Side-chain changes in a minibinder against a DUF3303 domain protein

A phenylalanine on one of the target's helices lies between acidic helical residues on one side and a largely nonpolar stretch of β-strands on the other. The target is a DUF3303 domain-containing protein from Pseudomonadota, and the binder is a helical protein of 93 residues. All structures and binding outcomes here come from computation, not from measurement.

Target sequence: MLFMVKLTHDYSTCQAHHPEKFPLFRDTLAKVSDHGIKVHGSYSNRLEHTAFMILEADTFEQLDAAFDPILEMGNFEVTPVIER

Starting binder: SDRPKELAEEFRRVFEESETLSEDMKKELEIQLEMVVYVGKKVAEGRGEKRLKRLYRQLQRAVRRAARDPAERARLLELLAELYQAFIEEAAA

In silico complex, binder last:
């Protein structure tokens, strides 16, 4: 199954309240492939604090487990997609 | 409570029996329903209400775009709203 993942980090909130959490965010994103997930593409817009990924996984549960350390730190949007 | 399970099963039955939804649309609805149910169970345990609301709104939009039959669309939207409320009510209990 293919998923588009949009992760928006609430920079003003996270930096003001939890500046120590950026390494966890960075490390979680870097380790997505360790969860049996194939990364087709990974992109960012640093000015909007947004990451975009095209991920292939067998289940949504694999994605949820991979992002579990950061699920509550920002907006985690998952959309199932198909390749055209 | 079995209420969310029963609502999810009825929602699935309605779109699976649809004569106007394509097989690709049915597959996408199934995946999104499974996502709602998975996160909804976590919300009933006190986690992820914001995530559930986003997934609920996403599936709501998918139903509005995909279900062309007005009666079928209305039924799917009704069941989805009841499913969302059932998870929210379990979290508050």
């Amino acid at each position: 199954m293919l998923f588009m993942v949009k992760l928006t980090h609430d920079y003003s909130t996270c930096q003001a309240h939890h500046p120590e959490k950026f390494p966890l965010f960075r490390d979680t994103l870097a380790k997505v492939s360790d969860h049996g997930i194939k990364v087709h593409g990974s992109y960012s817009n640093r000015l909007e604090h947004t990451a975009f990924m095209i991920l292939e996984a067998d289940t949504f549960e694999q994605l949820d487990a991979a992002f579990d350390p950061i699920l509550e730190m920002g907006n985690f949007e998952v959309t199932p997609v198909i390749e055209r | 409570s079995d209420r969310p399970k029963e609502l999810a099963e009825e929602f699935r039955r309605v779109f699976e029996e649809s004569e106007t939804l394509s097989e690709d649309m049915k597959k996408e609805l199934e995946i999104q329903l499974e996502m709602v149910v998975y996160v909804g169970k976590k919300v009933a345990e006190g986690r992820g209400e914001k995530r559930l609301k986003r997934l609920y709104r996403q599936l709501q939009r998918a139903v509005r775009r995909a279900a062309r039959d007005p009666a079928e669309r209305a039924r799917l939207l009704e069941l989805l709203a009841e499913l969302y409320q059932a998870f929210i009510e379990e979290a508050a209990a």

The binder meets this site, around target Phe60, with its second and third helices and the loop between them. Each design is made from the best so far, the incumbent, and compared with it. Swaps always refer to binder residues.

The first design combines Ile31→Phe and Lys42→His. Ile31 rests against target Met1, Phe3 and Pro80, while Lys42 has no stable partner. Predicted affinity decreases sharply, and no reliable complex emerges. An aromatic ring may be too large for that nonpolar patch, though the histidine could also be responsible.

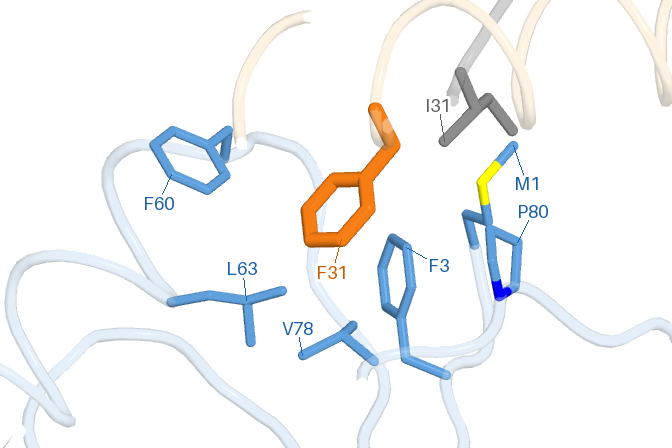
Ile31→Phe near target Met1, Phe3 and Pro80, with the old side chain in gray, the new one in orange and target residues in blue. In every panel, a dashed line is a polar contact in that particular model; the text counts only contacts that most of the models share.

Glu28→Ser and Gln58→Met alter a residue that grazes target Ile82 and one that hydrogen-bonds to Thr79 and the backbone of Val78. Predicted binding is about the same, so the incumbent stays. Ser28 has no steady contact, and Met58 lies against target Thr79 and Pro80, where nonpolar contact may make up for the lost hydrogen bonds.

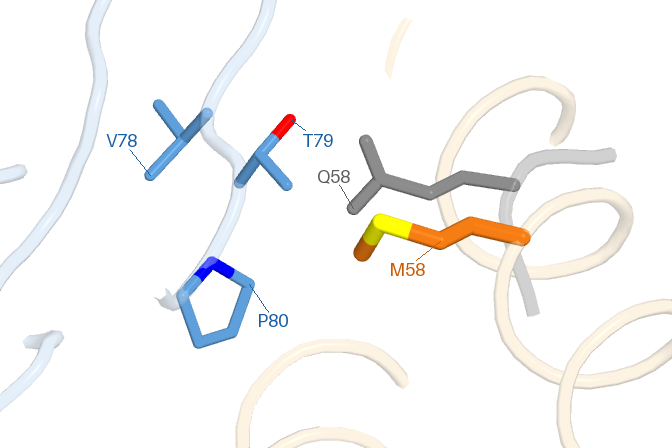
Gln58→Met beside target Val78, Thr79 and Pro80.

Ile31→Thr, made alone, changes the side chain facing target Met1, Phe3 and Pro80. Predicted affinity hardly moves, and the swap is not kept. Threonine reaches the same residues, suggesting that a smaller β-branched side chain is enough here.

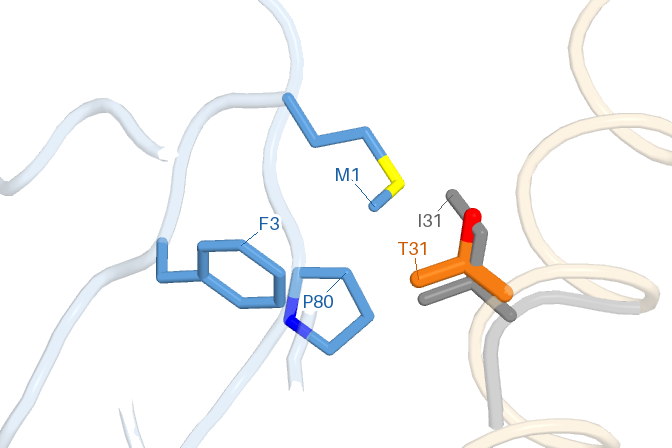
Ile31→Thr facing target Met1, Phe3 and Pro80.

Lys50→Tyr and Arg51→Leu come together. Lys50 hydrogen-bonds to target Asn75, and Arg51 forms a salt bridge with Asp64 while lying against Leu71. The design is predicted to bind far worse and has no dependable pose. Removing positive charge beside an acidic helix is a plausible cause, but the two swaps are not separated.

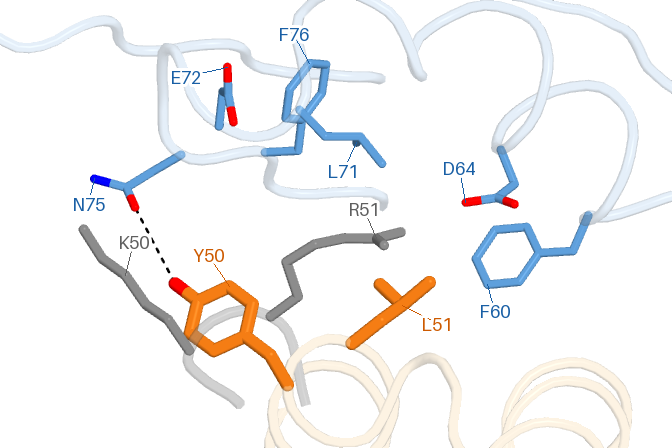
Arg51→Leu and Lys50→Tyr near target Asp64, Leu71 and Asn75.

Lys50→Ala and Arg54→Asn replace two residues that hydrogen-bond to target Asn75. The prediction shows little difference, and the incumbent remains. Ala50 loses touch with the target, while Asn54 keeps a hydrogen bond to Asn75. Lys50 thus looks dispensable, which points to Leu51 or the bulk of Tyr50 in the previous design.

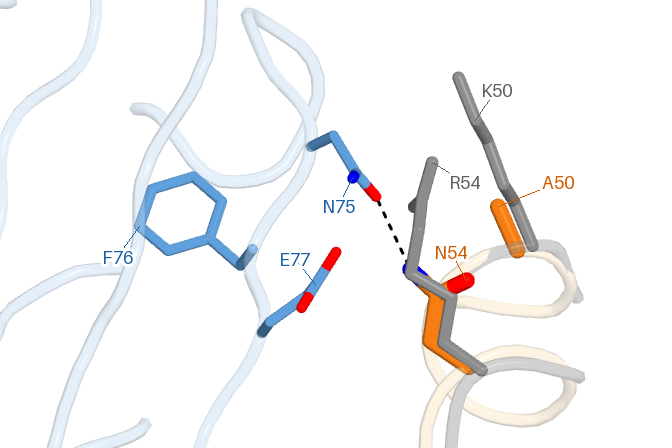
Arg54→Asn and Lys50→Ala beside target Asn75, Phe76 and Glu77.

Lys42→Tyr, at a position with no regular contact, is paired with Arg54→Ser, which replaces a partner of target Asn75. The pair is expected to reduce affinity greatly, and the binder finds no clear placement. Serine may be too short to reach Asn75, or a ring at position 42 may fit poorly.

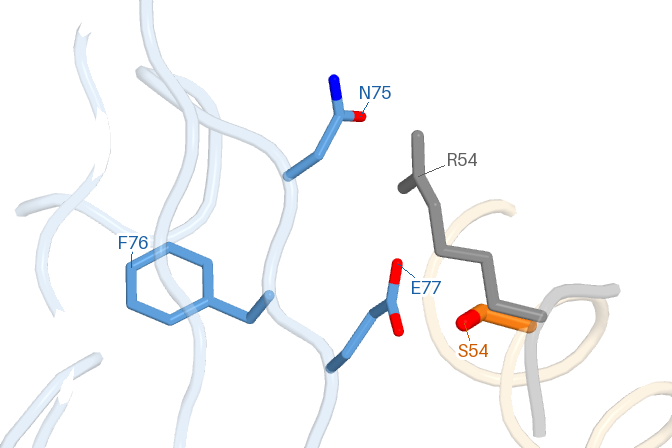
Arg54→Ser near target Asn75, Phe76 and Glu77.

Arg54→Glu alone reverses the charge of that same partner of target Asn75. This design comes out far behind in the prediction, with no trustworthy complex. Since neutral asparagine is tolerated, the likely problem is the added negative charge, which target Glu77 nearby would repel.

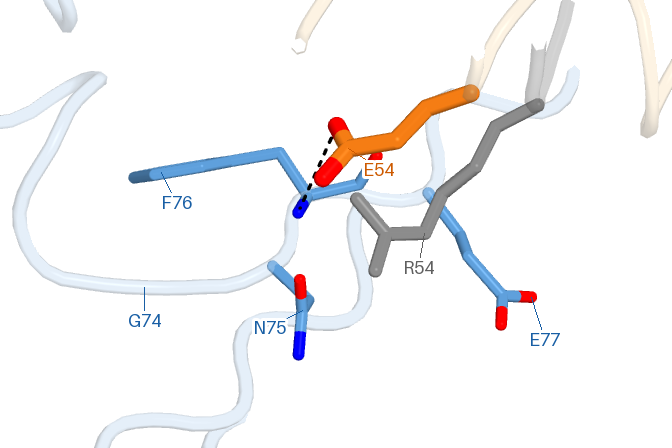
Arg54→Glu near target Asn75 and Glu77.

Ile31→Thr returns with Gln32→Tyr. Ile31 touches target Met1, Phe3 and Pro80, and Gln32 also touches Pro80. The design is predicted to bind better and becomes the incumbent, carrying both swaps forward. Each new residue keeps its predecessor's partners. Because Thr31 alone makes little difference, the gain probably depends on Tyr32, whose ring suits packing against proline.

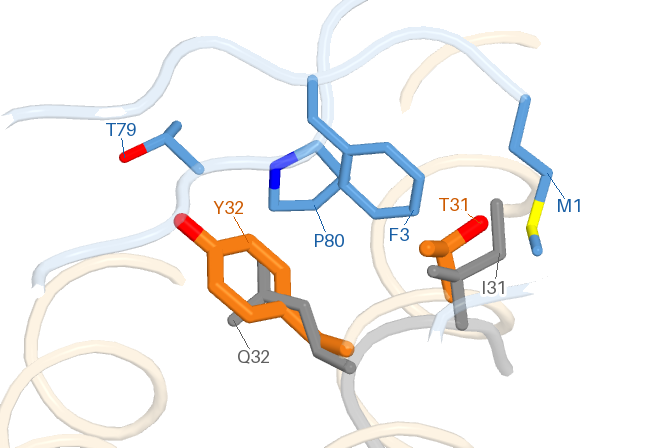
Ile31→Thr and Gln32→Tyr around target Met1, Phe3 and Pro80.

Tyr38→Gly and Arg61→Ala follow. Tyr38 covers target Phe60, Glu61 and Asp64 and hydrogen-bonds to the last, whereas Arg61 only brushes Glu77. The pair is predicted to impair binding severely, leaving the pose uncertain. Glycine is the likelier cause, since it removes a well-packed side chain and tends to destabilize helices, but it is not tested alone.

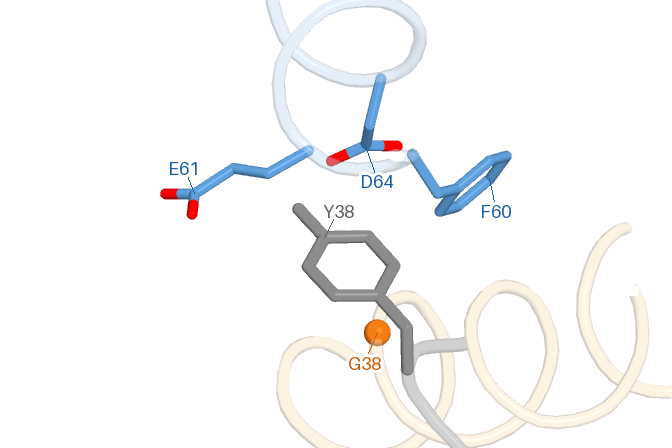
Tyr38→Gly opposite target Phe60, Glu61 and Asp64.

Arg47→Tyr replaces a loop residue that forms a salt bridge with target Asp68. Predicted affinity is essentially unchanged, and the arginine stays. Tyr47 makes no lasting contact, so this salt bridge appears to contribute little in this incumbent.

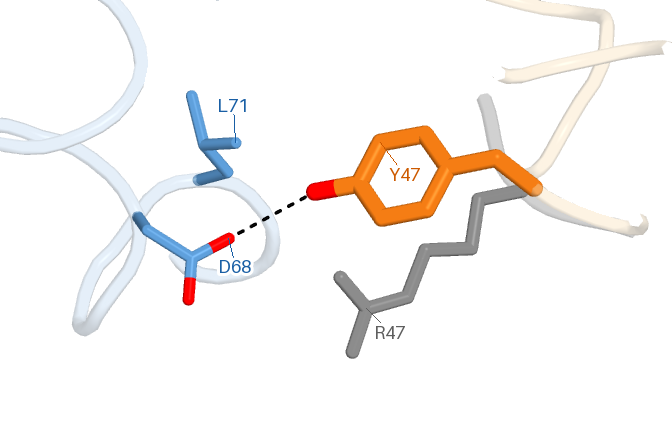
Arg47→Tyr near target Asp68 and Leu71.

Val36→Ile, at a position without steady target contact, accompanies Tyr38→Val, at the position over target Phe60, Glu61 and Asp64. Predicted affinity increases, and both swaps enter the incumbent. Ile36 still has no partner, while Val38 keeps the packing but gives up the hydrogen bond. Binder Glu34 now touches Phe60 and hydrogen-bonds to its backbone, and Lys42 gains a salt bridge with Asp64. The smaller valine may let the helix settle closer, although Ile36 could contribute indirectly.

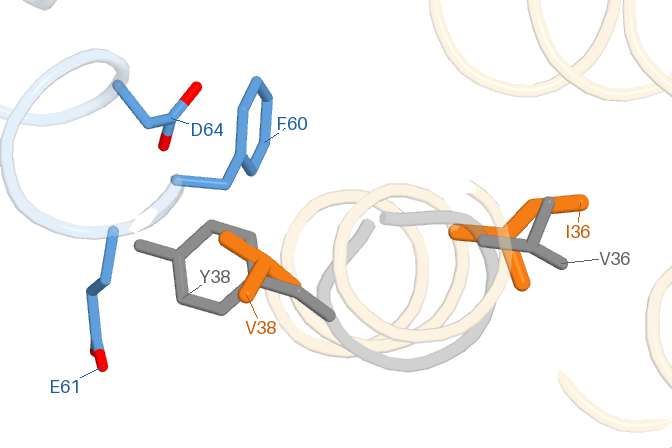
Tyr38→Val and Val36→Ile, with target Phe60, Glu61 and Asp64.

Glu28→Ile changes a residue that by now lies against target Ile82. The swap is expected to enhance affinity and is carried forward. Ile28 keeps that contact, binder Lys27 gains contact with Met1 and Ile82, and binder Asp24 eases away from Ile82. A branched hydrocarbon is probably a better neighbor for the target's isoleucine than a carboxylate is.

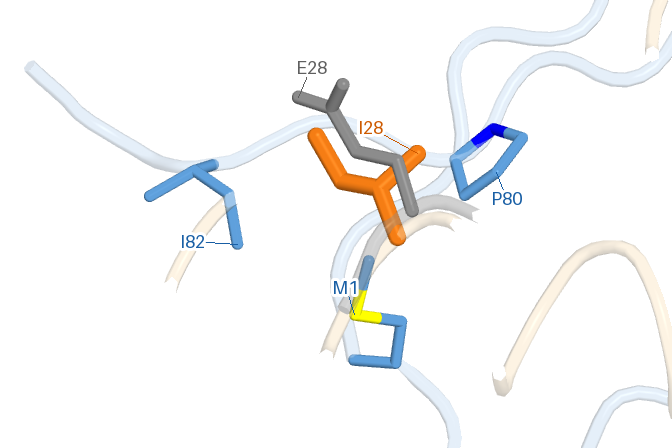
Glu28→Ile beside target Met1, Pro80 and Ile82.

Thr31→Trp and Met35→Val alter the residue on target Met1, Phe3 and Pro80 and the one spanning Phe60, Val78 and Pro80. The design is predicted to bind much worse, without a well-defined complex. Tryptophan may crowd its patch, and valine may lack methionine's reach from helix to strand. Either could explain the result.

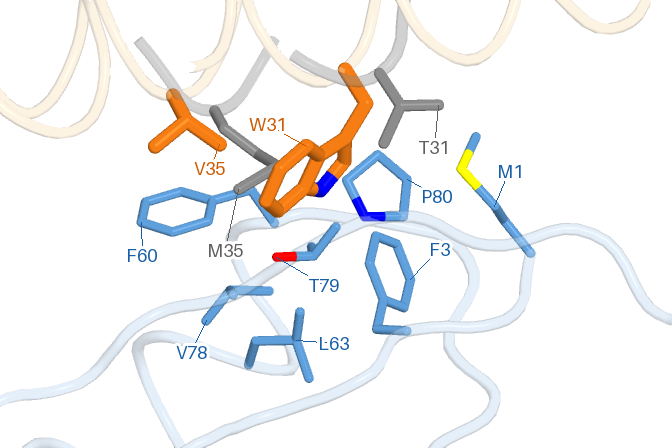
Thr31→Trp and Met35→Val among target Phe3, Phe60, Val78 and Pro80.

Thr31→Trp is next combined with Val38→Met. The old residues face target Met1, Phe3 and Pro80, and Phe60, Glu61 and Asp64, respectively. Predicted affinity decreases steeply. Both new residues keep those partners and Trp31 also reaches Thr59, but binder Lys42 loses a salt bridge it has formed with Asp68. Every design with a ring at position 31 fares badly in the prediction, suggesting that bulk there displaces the helix, although each also carries a second swap.

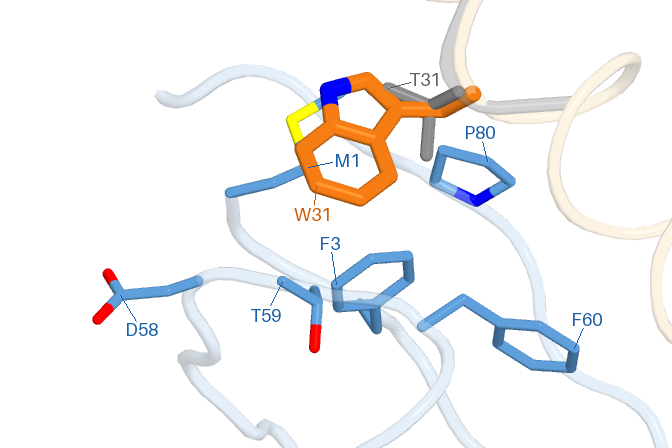
Thr31→Trp near target Met1, Phe3, Thr59 and Pro80.

Asp24→Ser and Val39→Met replace a residue that skims target Ile82 and one that rests on Phe60. The design comes out level in the prediction and is not adopted. Both contacts persist. Binder Glu34 reaches Thr59, and Arg47 bonds to Glu72 and the backbone of Asp68, while Lys27 leaves Met1. These shifts apparently bring no net benefit.

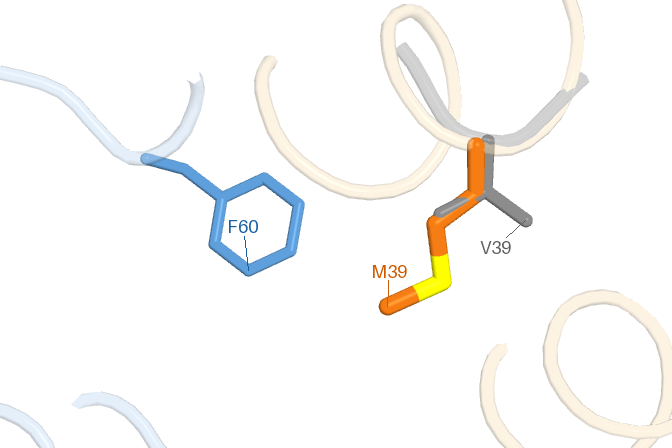
Val39→Met beside target Phe60.

Asp24→Thr comes with Arg51→Lys. Asp24 is at the fringe of target Ile82, and Arg51 pairs with Asp64 and touches Leu71. A large loss of affinity is predicted. Thr24 remains peripheral, Lys51 lies against Leu71 and Phe76 without the salt bridge, and binder Lys27 leaves Met1. The preceding design tolerates both a swap at position 24 and that Lys27 shift, so Lys51 is the stronger suspect. Arginine's reach and guanidinium group may matter beyond its charge.

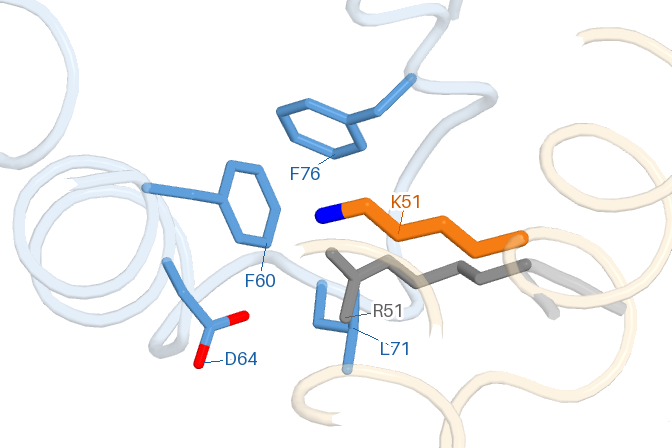
Arg51→Lys among target Phe60, Asp64, Leu71 and Phe76.

Val39→Ser changes a residue in contact with target Phe60. The swap is predicted to improve binding, giving a new incumbent. Ser39 only grazes Phe60, but binder Lys42 and Arg47 now rest on Leu71, and Arg47 hydrogen-bonds to the backbone of Asp68. As the larger methionine brings no gain, a small side chain may help by letting this end of the helix and the loop approach the target.

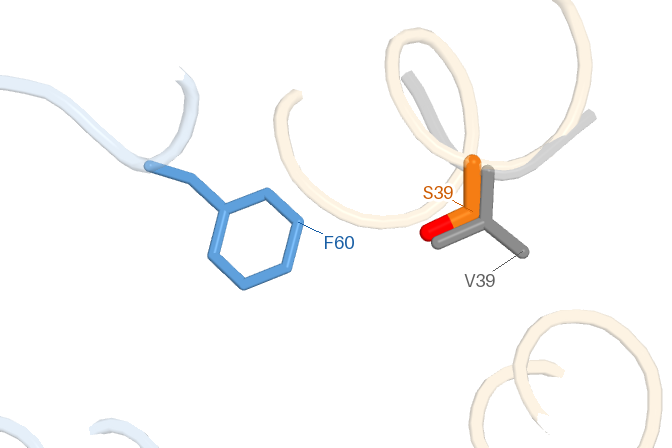
Val39→Ser beside target Phe60.

This last incumbent is the best design overall. It carries Ile28, Thr31, Tyr32, Ile36, Val38 and Ser39, has a confidently modelled interface, and is predicted to bind far better than the starting design.

Final binder: SDRPKELAEEFRRVFEESETLSEDMKKILETYLEMIVVSGKKVAEGRGEKRLKRLYRQLQRAVRRAARDPAERARLLELLAELYQAFIEEAAA

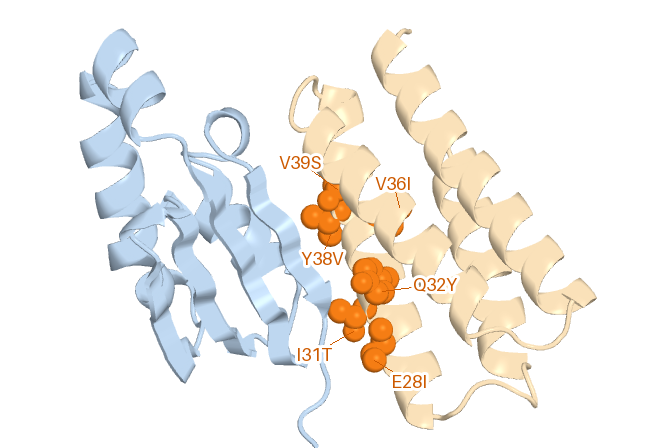
The final complex, with the target in pale blue, the binder in pale orange and side chains that differ from the start as orange spheres.

Over the target's nonpolar surface, the predictions favor closely fitted side chains: isoleucine at binder position 28 against Ile82, threonine or isoleucine at 31 against Met1, Phe3 and Pro80, and tyrosine at 32 on Pro80. Met35, spanning Phe60, Val78 and Pro80, is present in every favored design. Near Phe60, compact residues are preferred, with serine at 39 and probably valine at 38, while binder Glu34 bonds to the target backbone.

Along the acidic helix, the predictions favor keeping Arg51 for target Asp64 and Lys42 for Asp64 and Asp68. Arginine or asparagine at 54 can hydrogen-bond to the neighboring strand, and positions 24, 47, 50 and 58 each tolerate a replacement. The clearest thing to avoid is negative charge at 54. Rings at 31 or 42, glycine at 38 and replacements for Met35 or Arg51 also accompany large predicted losses, although those warnings rest on paired swaps.